Side-chain substitutions in a minibinder against V-type ATP synthase subunit F

The target is V-type ATP synthase subunit F from Synergistales.

Target sequence: MSSNPGKLKMAAVGDYESILPFQAVGIDPFFMEQGEEEQLRNLLKQLLQERYAVVFMVDRLYETQQEFIRELNESYPVSILPVPGVQGSTGIGVESIRASVERAVGMDIFSVE

Starting binder sequence: MIEEIKQVLENMPEDDLEDFMDSIEDALEKLEQHPDPDSPGMKAAQSFLRMIAPEIKEIIKEKRS

Predicted starting complex, target first:
Amino acid sequence: MSSNPGKLKMAAVGDYESILPFQAVGIDPFFMEQGEEEQLRNLLKQLLQERYAVVFMVDRLYETQQEFIRELNESYPVSILPVPGVQGSTGIGVESIRASVERAVGMDIFSVE
Amino acid sequence: MIEEIKQVLENMPEDDLEDFMDSIEDALEKLEQHPDPDSPGMKAAQSFLRMIAPEIKEIIKEKRS
């Protein structure tokens, strides 16, 4: 209802480099550093208040709040999803993210292994 | 990660999943046309969105049956 026209209201939460691509496609950016857990929980509550339907959260932040996020996803009309973070501009960070995504693409099949 | 994503998606209302799918397709098109499409961040975002898109389609199909 609040998305215009027929688009979901979406946010991305994380470090600048990880969420820049989402910002580039019109997803609302919310920059957050690690170690600010109280601020992160407050931000999530704010996003609920503003009626965001989808929240992409960088995995490093997501992992610190797994149970809180699970409760929000179950209790409110919001979908908070983890996104692989980019760890710097080096090839190491890119390779780690790429490997995780490639494995996840096959997870519905090889989650049976 | 993918198991958590699937669980979240399965709990989304079908109307929201359809809107989300449309938004993902639009986002992928924009990322592919971005002036710097080869940057590590752009590639990672594309890979992620391409990963979850088929999961959304599958879940929509399941909800309709």

All structures here are computer models, and the binding outcomes drawn from them are predictions, not measurements.

The first mutant carries the binder substitutions Met12→Tyr and Asp19→Ser, and its computed binding goes down sharply. In the parent, the starting design, Met12 lies in a loop against target Ser79, while Asp19 of the second helix meets target Leu8. The mutant cannot be placed reliably on the target, so its contacts are unknown. Either the rigid aromatic ring or the shorter, uncharged serine could be responsible.

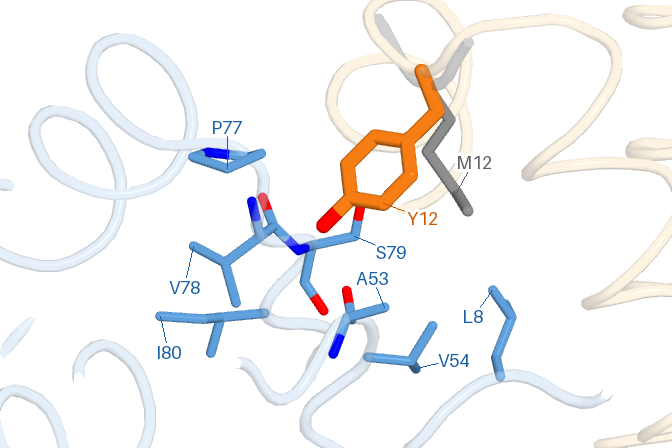
Met12→Tyr laid onto the parent's pose near target Leu8, Val54 and Ser79, with the old side chain gray, the new one orange and target residues blue. These views use one predicted model apiece and draw its polar contacts as dashes; the description keeps to bonds found in a majority of the models.

Phe20→Met with Pro40→Met also gives much weaker predicted binding. Binder Phe20, in the second helix, covers a hydrophobic patch formed by target Leu8, Met10, Val54, Phe56 and Leu81. Methionine there loses Leu8 and Met10, while Met40 in the third helix reaches target Val86, which the proline did not. A narrow chain probably covers the patch less well than a ring, although the effect of removing the proline cannot be separated out.

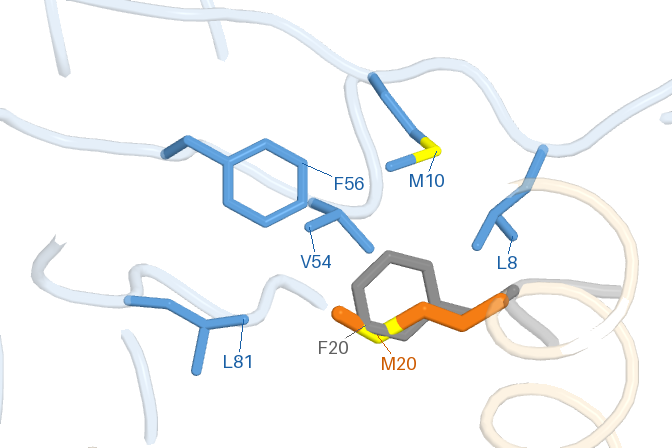
Phe20→Met with target Leu8, Met10, Val54, Phe56 and Leu81.

With Asp38→Asn, computed binding is essentially unchanged. Neither side chain at this binder loop position makes lasting contact with the target, so the charge appears dispensable.

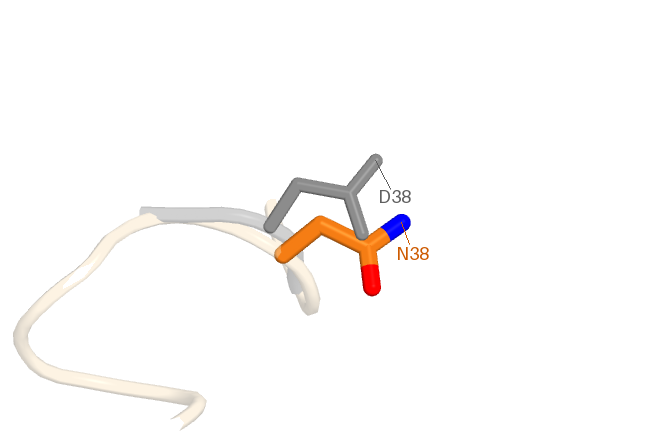
Asp38→Asn, with no target residue close enough to draw.

The mutant combining Ile5→Val and Ser23→Asp underperforms badly in silico. In the parent, Ile5 of the first helix rests against target Pro82, and Ser23 of the second against target Met10. The substitutions trim a hydrophobic side chain and introduce a charge, but no dependable binding arrangement emerges to show which matters.

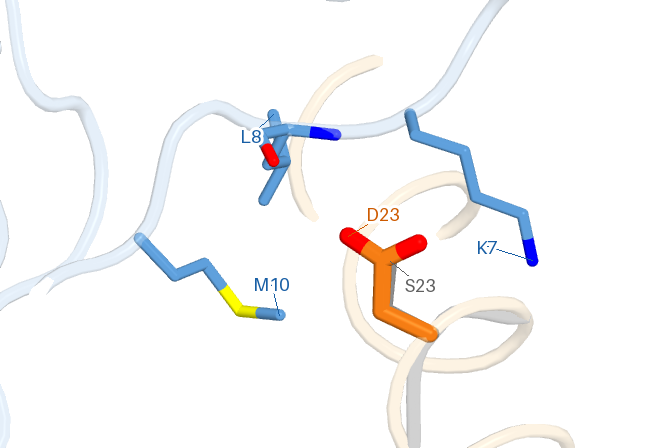
Ser23→Asp laid onto the parent's pose beside target Lys7, Leu8 and Met10.

Leu31→Ala weakens predicted binding. From the binder's second helix, leucine reaches Pro21 and Val25 on a target helix. Alanine only grazes Val25, and the binder adopts a different pose. A sizeable hydrophobic side chain seems to be needed to hold this part of the interface in place.

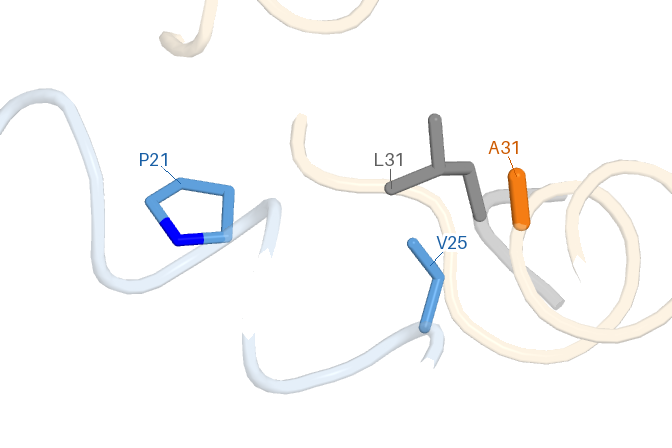
Leu31→Ala with target Pro21 and Val25.

Computed binding also goes down for Met1→Val with Ile5→Arg. The binder's terminal methionine stretches across target Asp59, Pro82, Val83 and Pro84, whereas valine retains only Pro82. Arg5 gives up the isoleucine's contact with Pro82 and just brushes target Leu81. Binder Val8 gains target Asn73, but this apparently does not offset the loss of nonpolar contact at the two substituted positions.

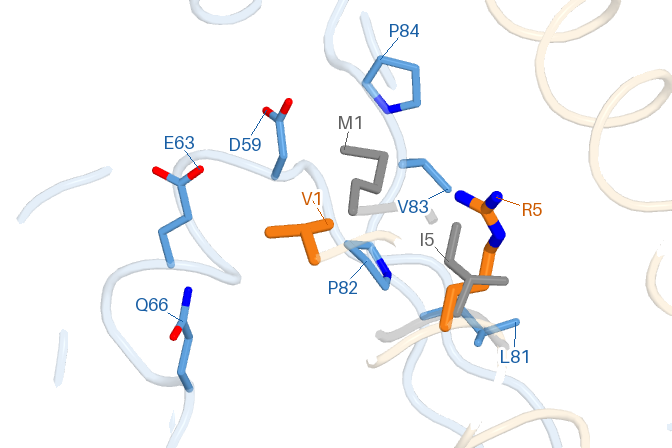
Met1→Val and Ile5→Arg near target Asp59, Leu81, Pro82, Val83 and Pro84.

Glu3→Asp performs on a par with the parent in silico. Neither acid engages the target consistently from this first-helix position. Elsewhere, binder Lys30 comes close to the like-charged target Lys7, without evident cost.

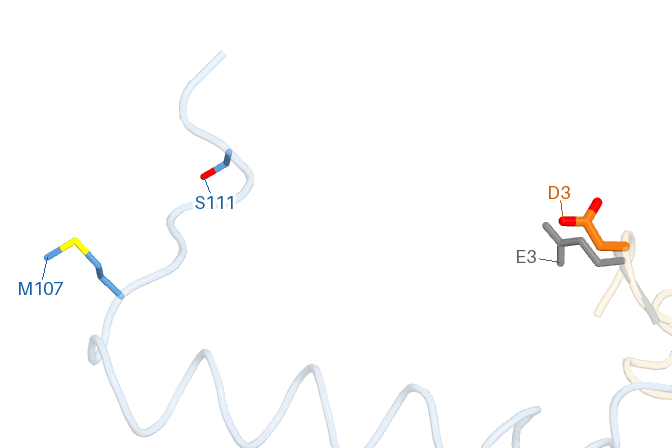
Glu3→Asp with target Met107 and Ser111.

The mutant with Ala27→Leu and Phe48→Tyr outperforms the parent in silico. Alanine in the second helix touched only target Val25, and leucine extends to Ile27 as well. In the third helix, tyrosine keeps the phenylalanine's contacts with target Phe56, Pro82, Val83 and Pro84, and adds a hydrogen bond to the backbone of Pro82. The pose shifts, bringing binder Glu4 against target Pro82 while loosening binder Ser23 from target Met10 and binder Ala45 from target Pro21. Both the fuller hydrophobic packing and the hydrogen bond could contribute, and their shares are unresolved. This mutant becomes the parent.

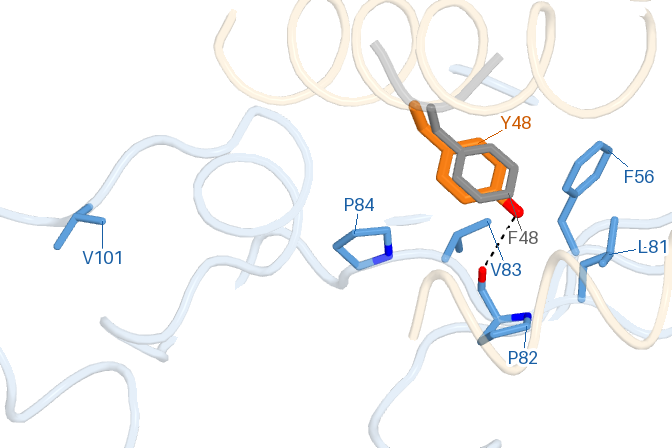
Phe48→Tyr among target Phe56, Leu81, Pro82, Val83 and Pro84.

Against this parent, Met12→Arg leaves predicted binding about the same. The binder loop trades its contact with target Ser79 for a hydrogen bond to the backbone of target Tyr76. Binder Val8 and Ser23 pick up target Asn73 and Met10 respectively, and binder Asp19 leaves target Gly6. The position evidently accepts a long, flexible side chain even when it is charged. Met12 is retained.

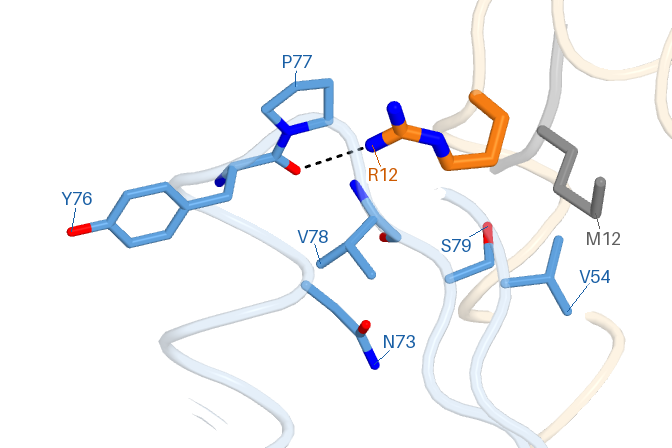
Met12→Arg near target Asn73, Tyr76 and Ser79.

Predicted binding is far weaker with Met12→Val and Met42→Leu. The parent's methionines contact target Ser79 from the loop and target Pro21 from the third helix, respectively. Both replacements are shorter and branched and may fail to reach these partners, but the modelled placement is too uncertain to tell.

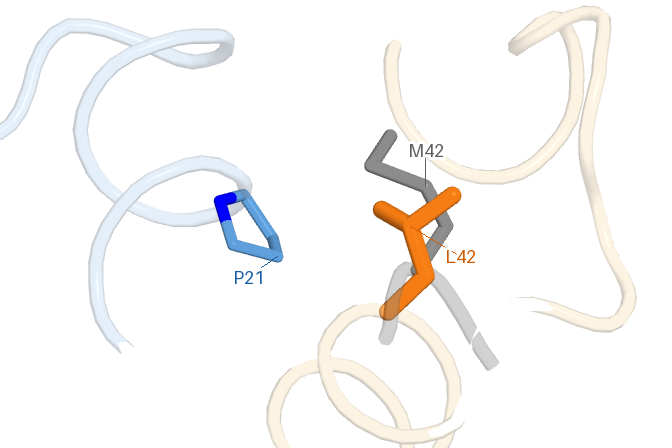
Met42→Leu beside target Pro21.

Arg50→Lys makes no appreciable difference to computed binding. The positive charge is conserved, and neither residue holds a contact with the target from this third-helix site. A salt bridge appears elsewhere, between binder Asp26 and target Lys7, but brings no clear benefit.

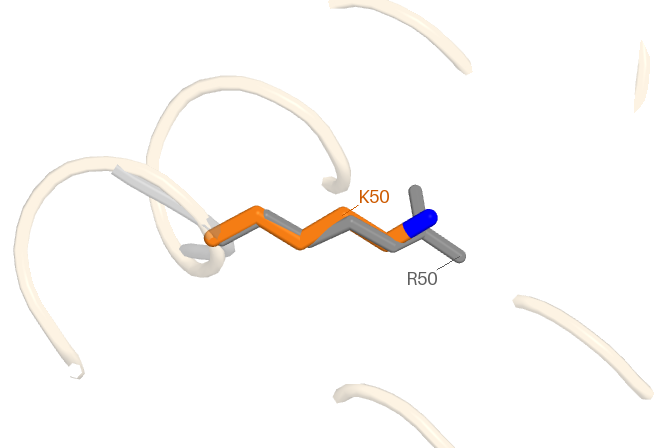
Arg50→Lys, with no target residue within drawing range.

Computed binding goes down steeply when Met1→Arg is paired with Tyr48→Met. Arg1 keeps none of the methionine's contacts along target Asp59 and Pro82 to Pro84. Met48 still touches target Phe56 and Val83, but loses both prolines and the backbone hydrogen bond. As the pose moves, binder Ala45 leaves target Phe22 and binder Ser23 regains target Met10. The two substitutions withdraw from the same proline-rich stretch, which probably explains the size of their joint effect.

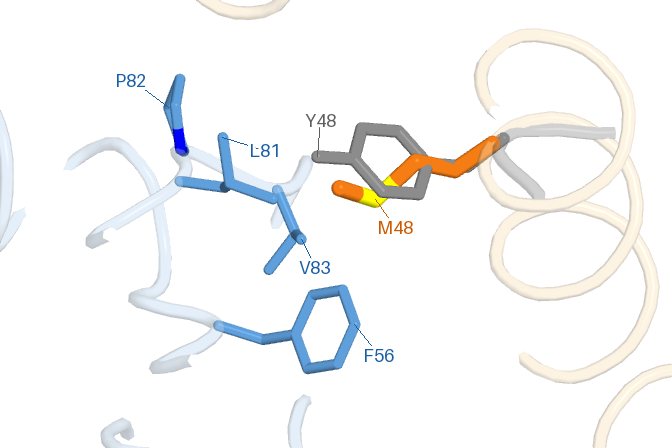
Tyr48→Met, with the parent laid onto the mutant's pose, near target Phe56, Leu81, Pro82 and Val83.

For Gly41→Lys, predicted binding stays level. Glycine in the binder's third helix only skims target Pro21 and Val86. Lysine lies against target Glu17 and forms a salt bridge with it, while binder Ala45 recovers target Pro21. Such an ion pair may gain little because both charges are already well solvated by water.

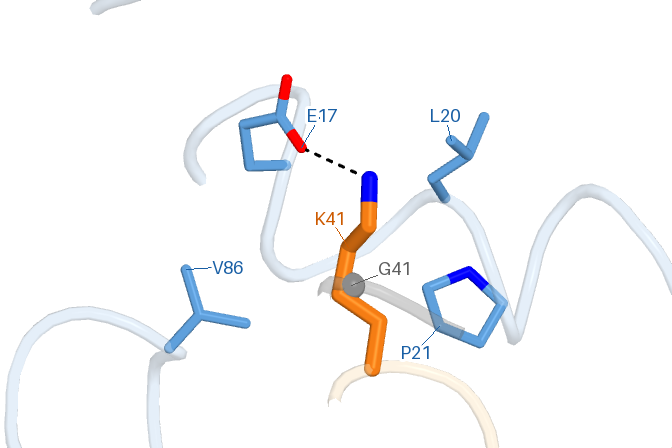
Gly41→Lys with target Glu17, Leu20, Pro21 and Val86.

Ala44→His likewise matches the parent in silico. Where alanine in the third helix was in marginal contact with target Val86, histidine lies against Pro84 and Val86 and hydrogen bonds to the Pro84 backbone. The contacts do not explain why this yields no gain, and the substitution is not kept.

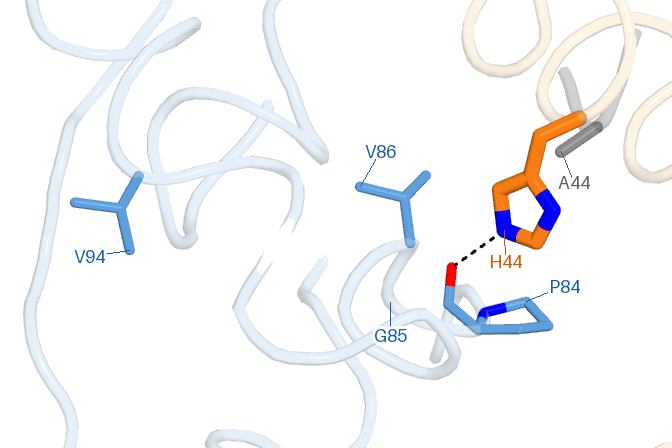
Ala44→His with target Pro84, Gly85, Val86 and Val94.

The combination of Met12→Val and Tyr48→Leu is predicted to bind much more weakly. It shortens the binder side chain facing target Ser79 and removes the ring and hydroxyl that engage target Phe56 and Pro82 to Pro84. No trustworthy pose is obtained. Val12 and a nonaromatic residue 48 have each appeared in another strongly weakened mutant, so both are suspect, though neither has been tested alone.

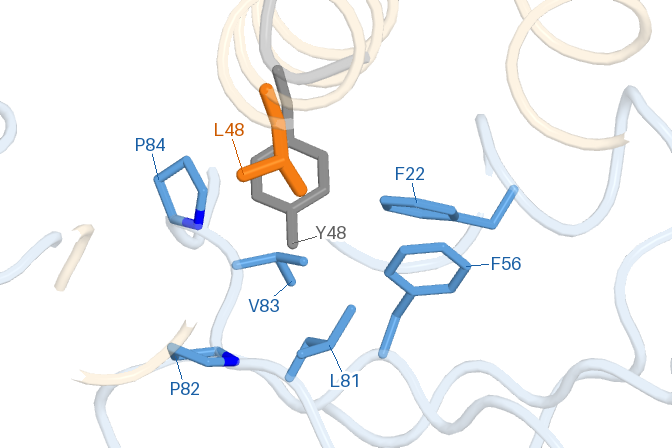
Tyr48→Leu near target Phe22, Phe56, Pro82, Val83 and Pro84.

Met51→Gln has little effect on computed binding. This third-helix position has no persistent partner on the target before or after, consistent with its tolerating a polar side chain in place of a nonpolar one.

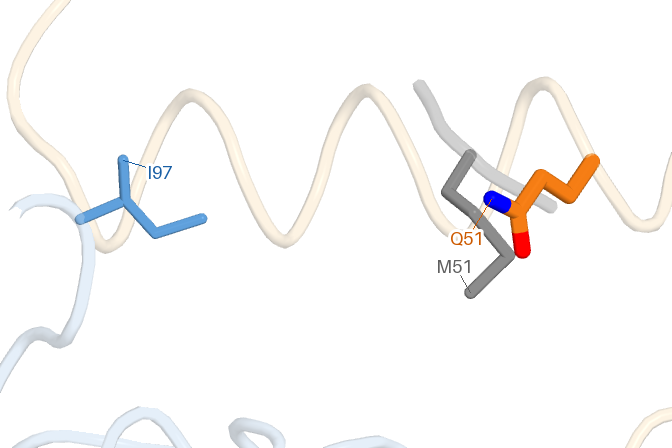
Met51→Gln with target Ile97.

With Ser23→Asp alone, computed binding goes up. The parent's serine makes only glancing contact with target Met10. Aspartate sits against target Gly6, Lys7 and Met10 and hydrogen bonds to the backbone of Lys7 and Leu8, as a carboxylate can where a loop exposes its amide groups. Binder Asp19 moves from target Gly6 to Lys7, and binder Asp22 forms a salt bridge with that lysine. The acidic side of the second helix thus appears to secure the target's N-terminal loop. The earlier decline with this substitution may reflect the accompanying Ile5→Val, or a parent that lacked Leu27 and Tyr48. Asp23 is carried into the new parent.

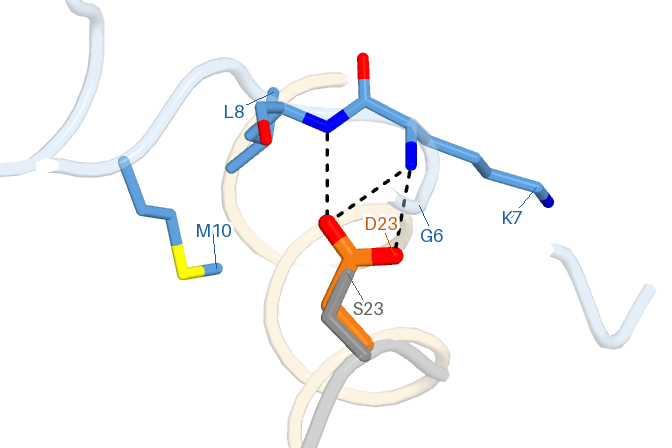
Ser23→Asp with target Gly6, Lys7, Leu8 and Met10.

Met42→Gly underperforms this parent by a wide margin in silico. Methionine rests on target Pro21, which glycine hardly reaches. The pose shifts, and the second helix loses contacts too: binder Asp19 and Asp22 separate from target Lys7, and binder Asp23 from target Gly6. Met42 therefore seems to help orient the whole binder, although glycine may also destabilize the third helix.

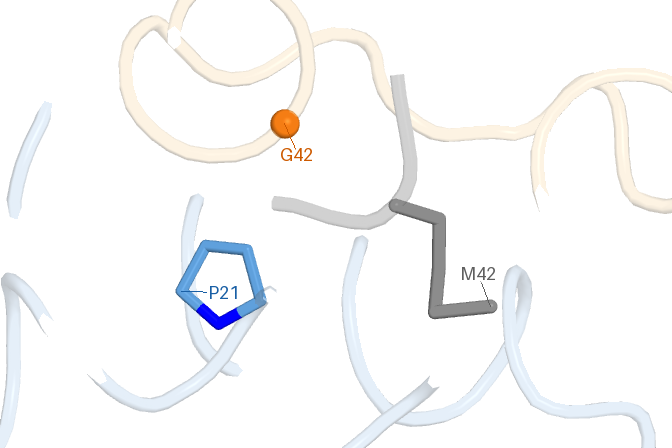
Met42→Gly beside target Pro21.

The best design overall carries Ser23→Asp, Ala27→Leu and Phe48→Tyr. Its predicted binding is much stronger than that of the starting design, and its interface is modelled with confidence.

Final binder sequence: MIEEIKQVLENMPEDDLEDFMDDIEDLLEKLEQHPDPDSPGMKAAQSYLRMIAPEIKEIIKEKRS

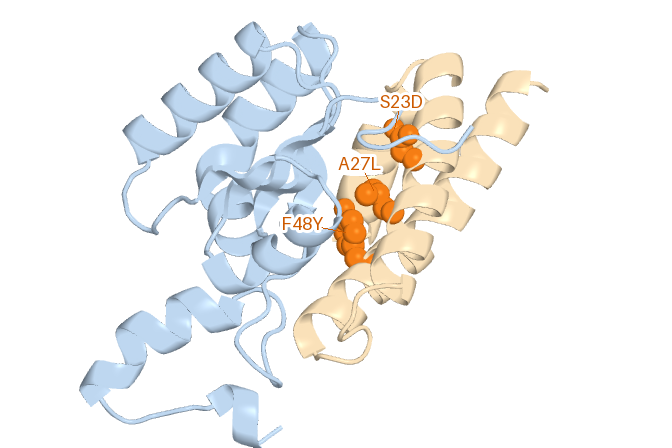
The final complex, with the target pale blue, the binder pale orange and the side chains that differ from the start as orange spheres.

The predictions favor a binder that covers the target's hydrophobic strands and anchors itself to nearby backbone. An aromatic ring at binder position 20 suits the patch of target Leu8, Met10, Val54, Phe56 and Leu81. Tyrosine at binder position 48 combines a ring against target Phe56 and Pro82 to Pro84 with a backbone hydrogen bond, and binder Met1 and Ile5 add nonpolar contact along that strand. Binder Leu27, Leu31 and Met42 supply the hydrophobic reach needed around target Pro21, Val25 and Ile27. At the target's N-terminal loop, the preference is for aspartate at binder position 23, with binder Asp19 and Asp22 pairing with target Lys7. Binder position 12 accepts the long, flexible methionine or arginine.

The models argue against shrinking binder residues 31 or 42. Replacing the rings at 20 and 48, changing Met1 or Ile5, and placing valine or tyrosine at 12 also look unfavorable, though that evidence comes from paired substitutions. The changes tried at binder positions 3, 38, 50 and 51, and the added polar contacts at 41 and 44, leave predicted binding much as it was.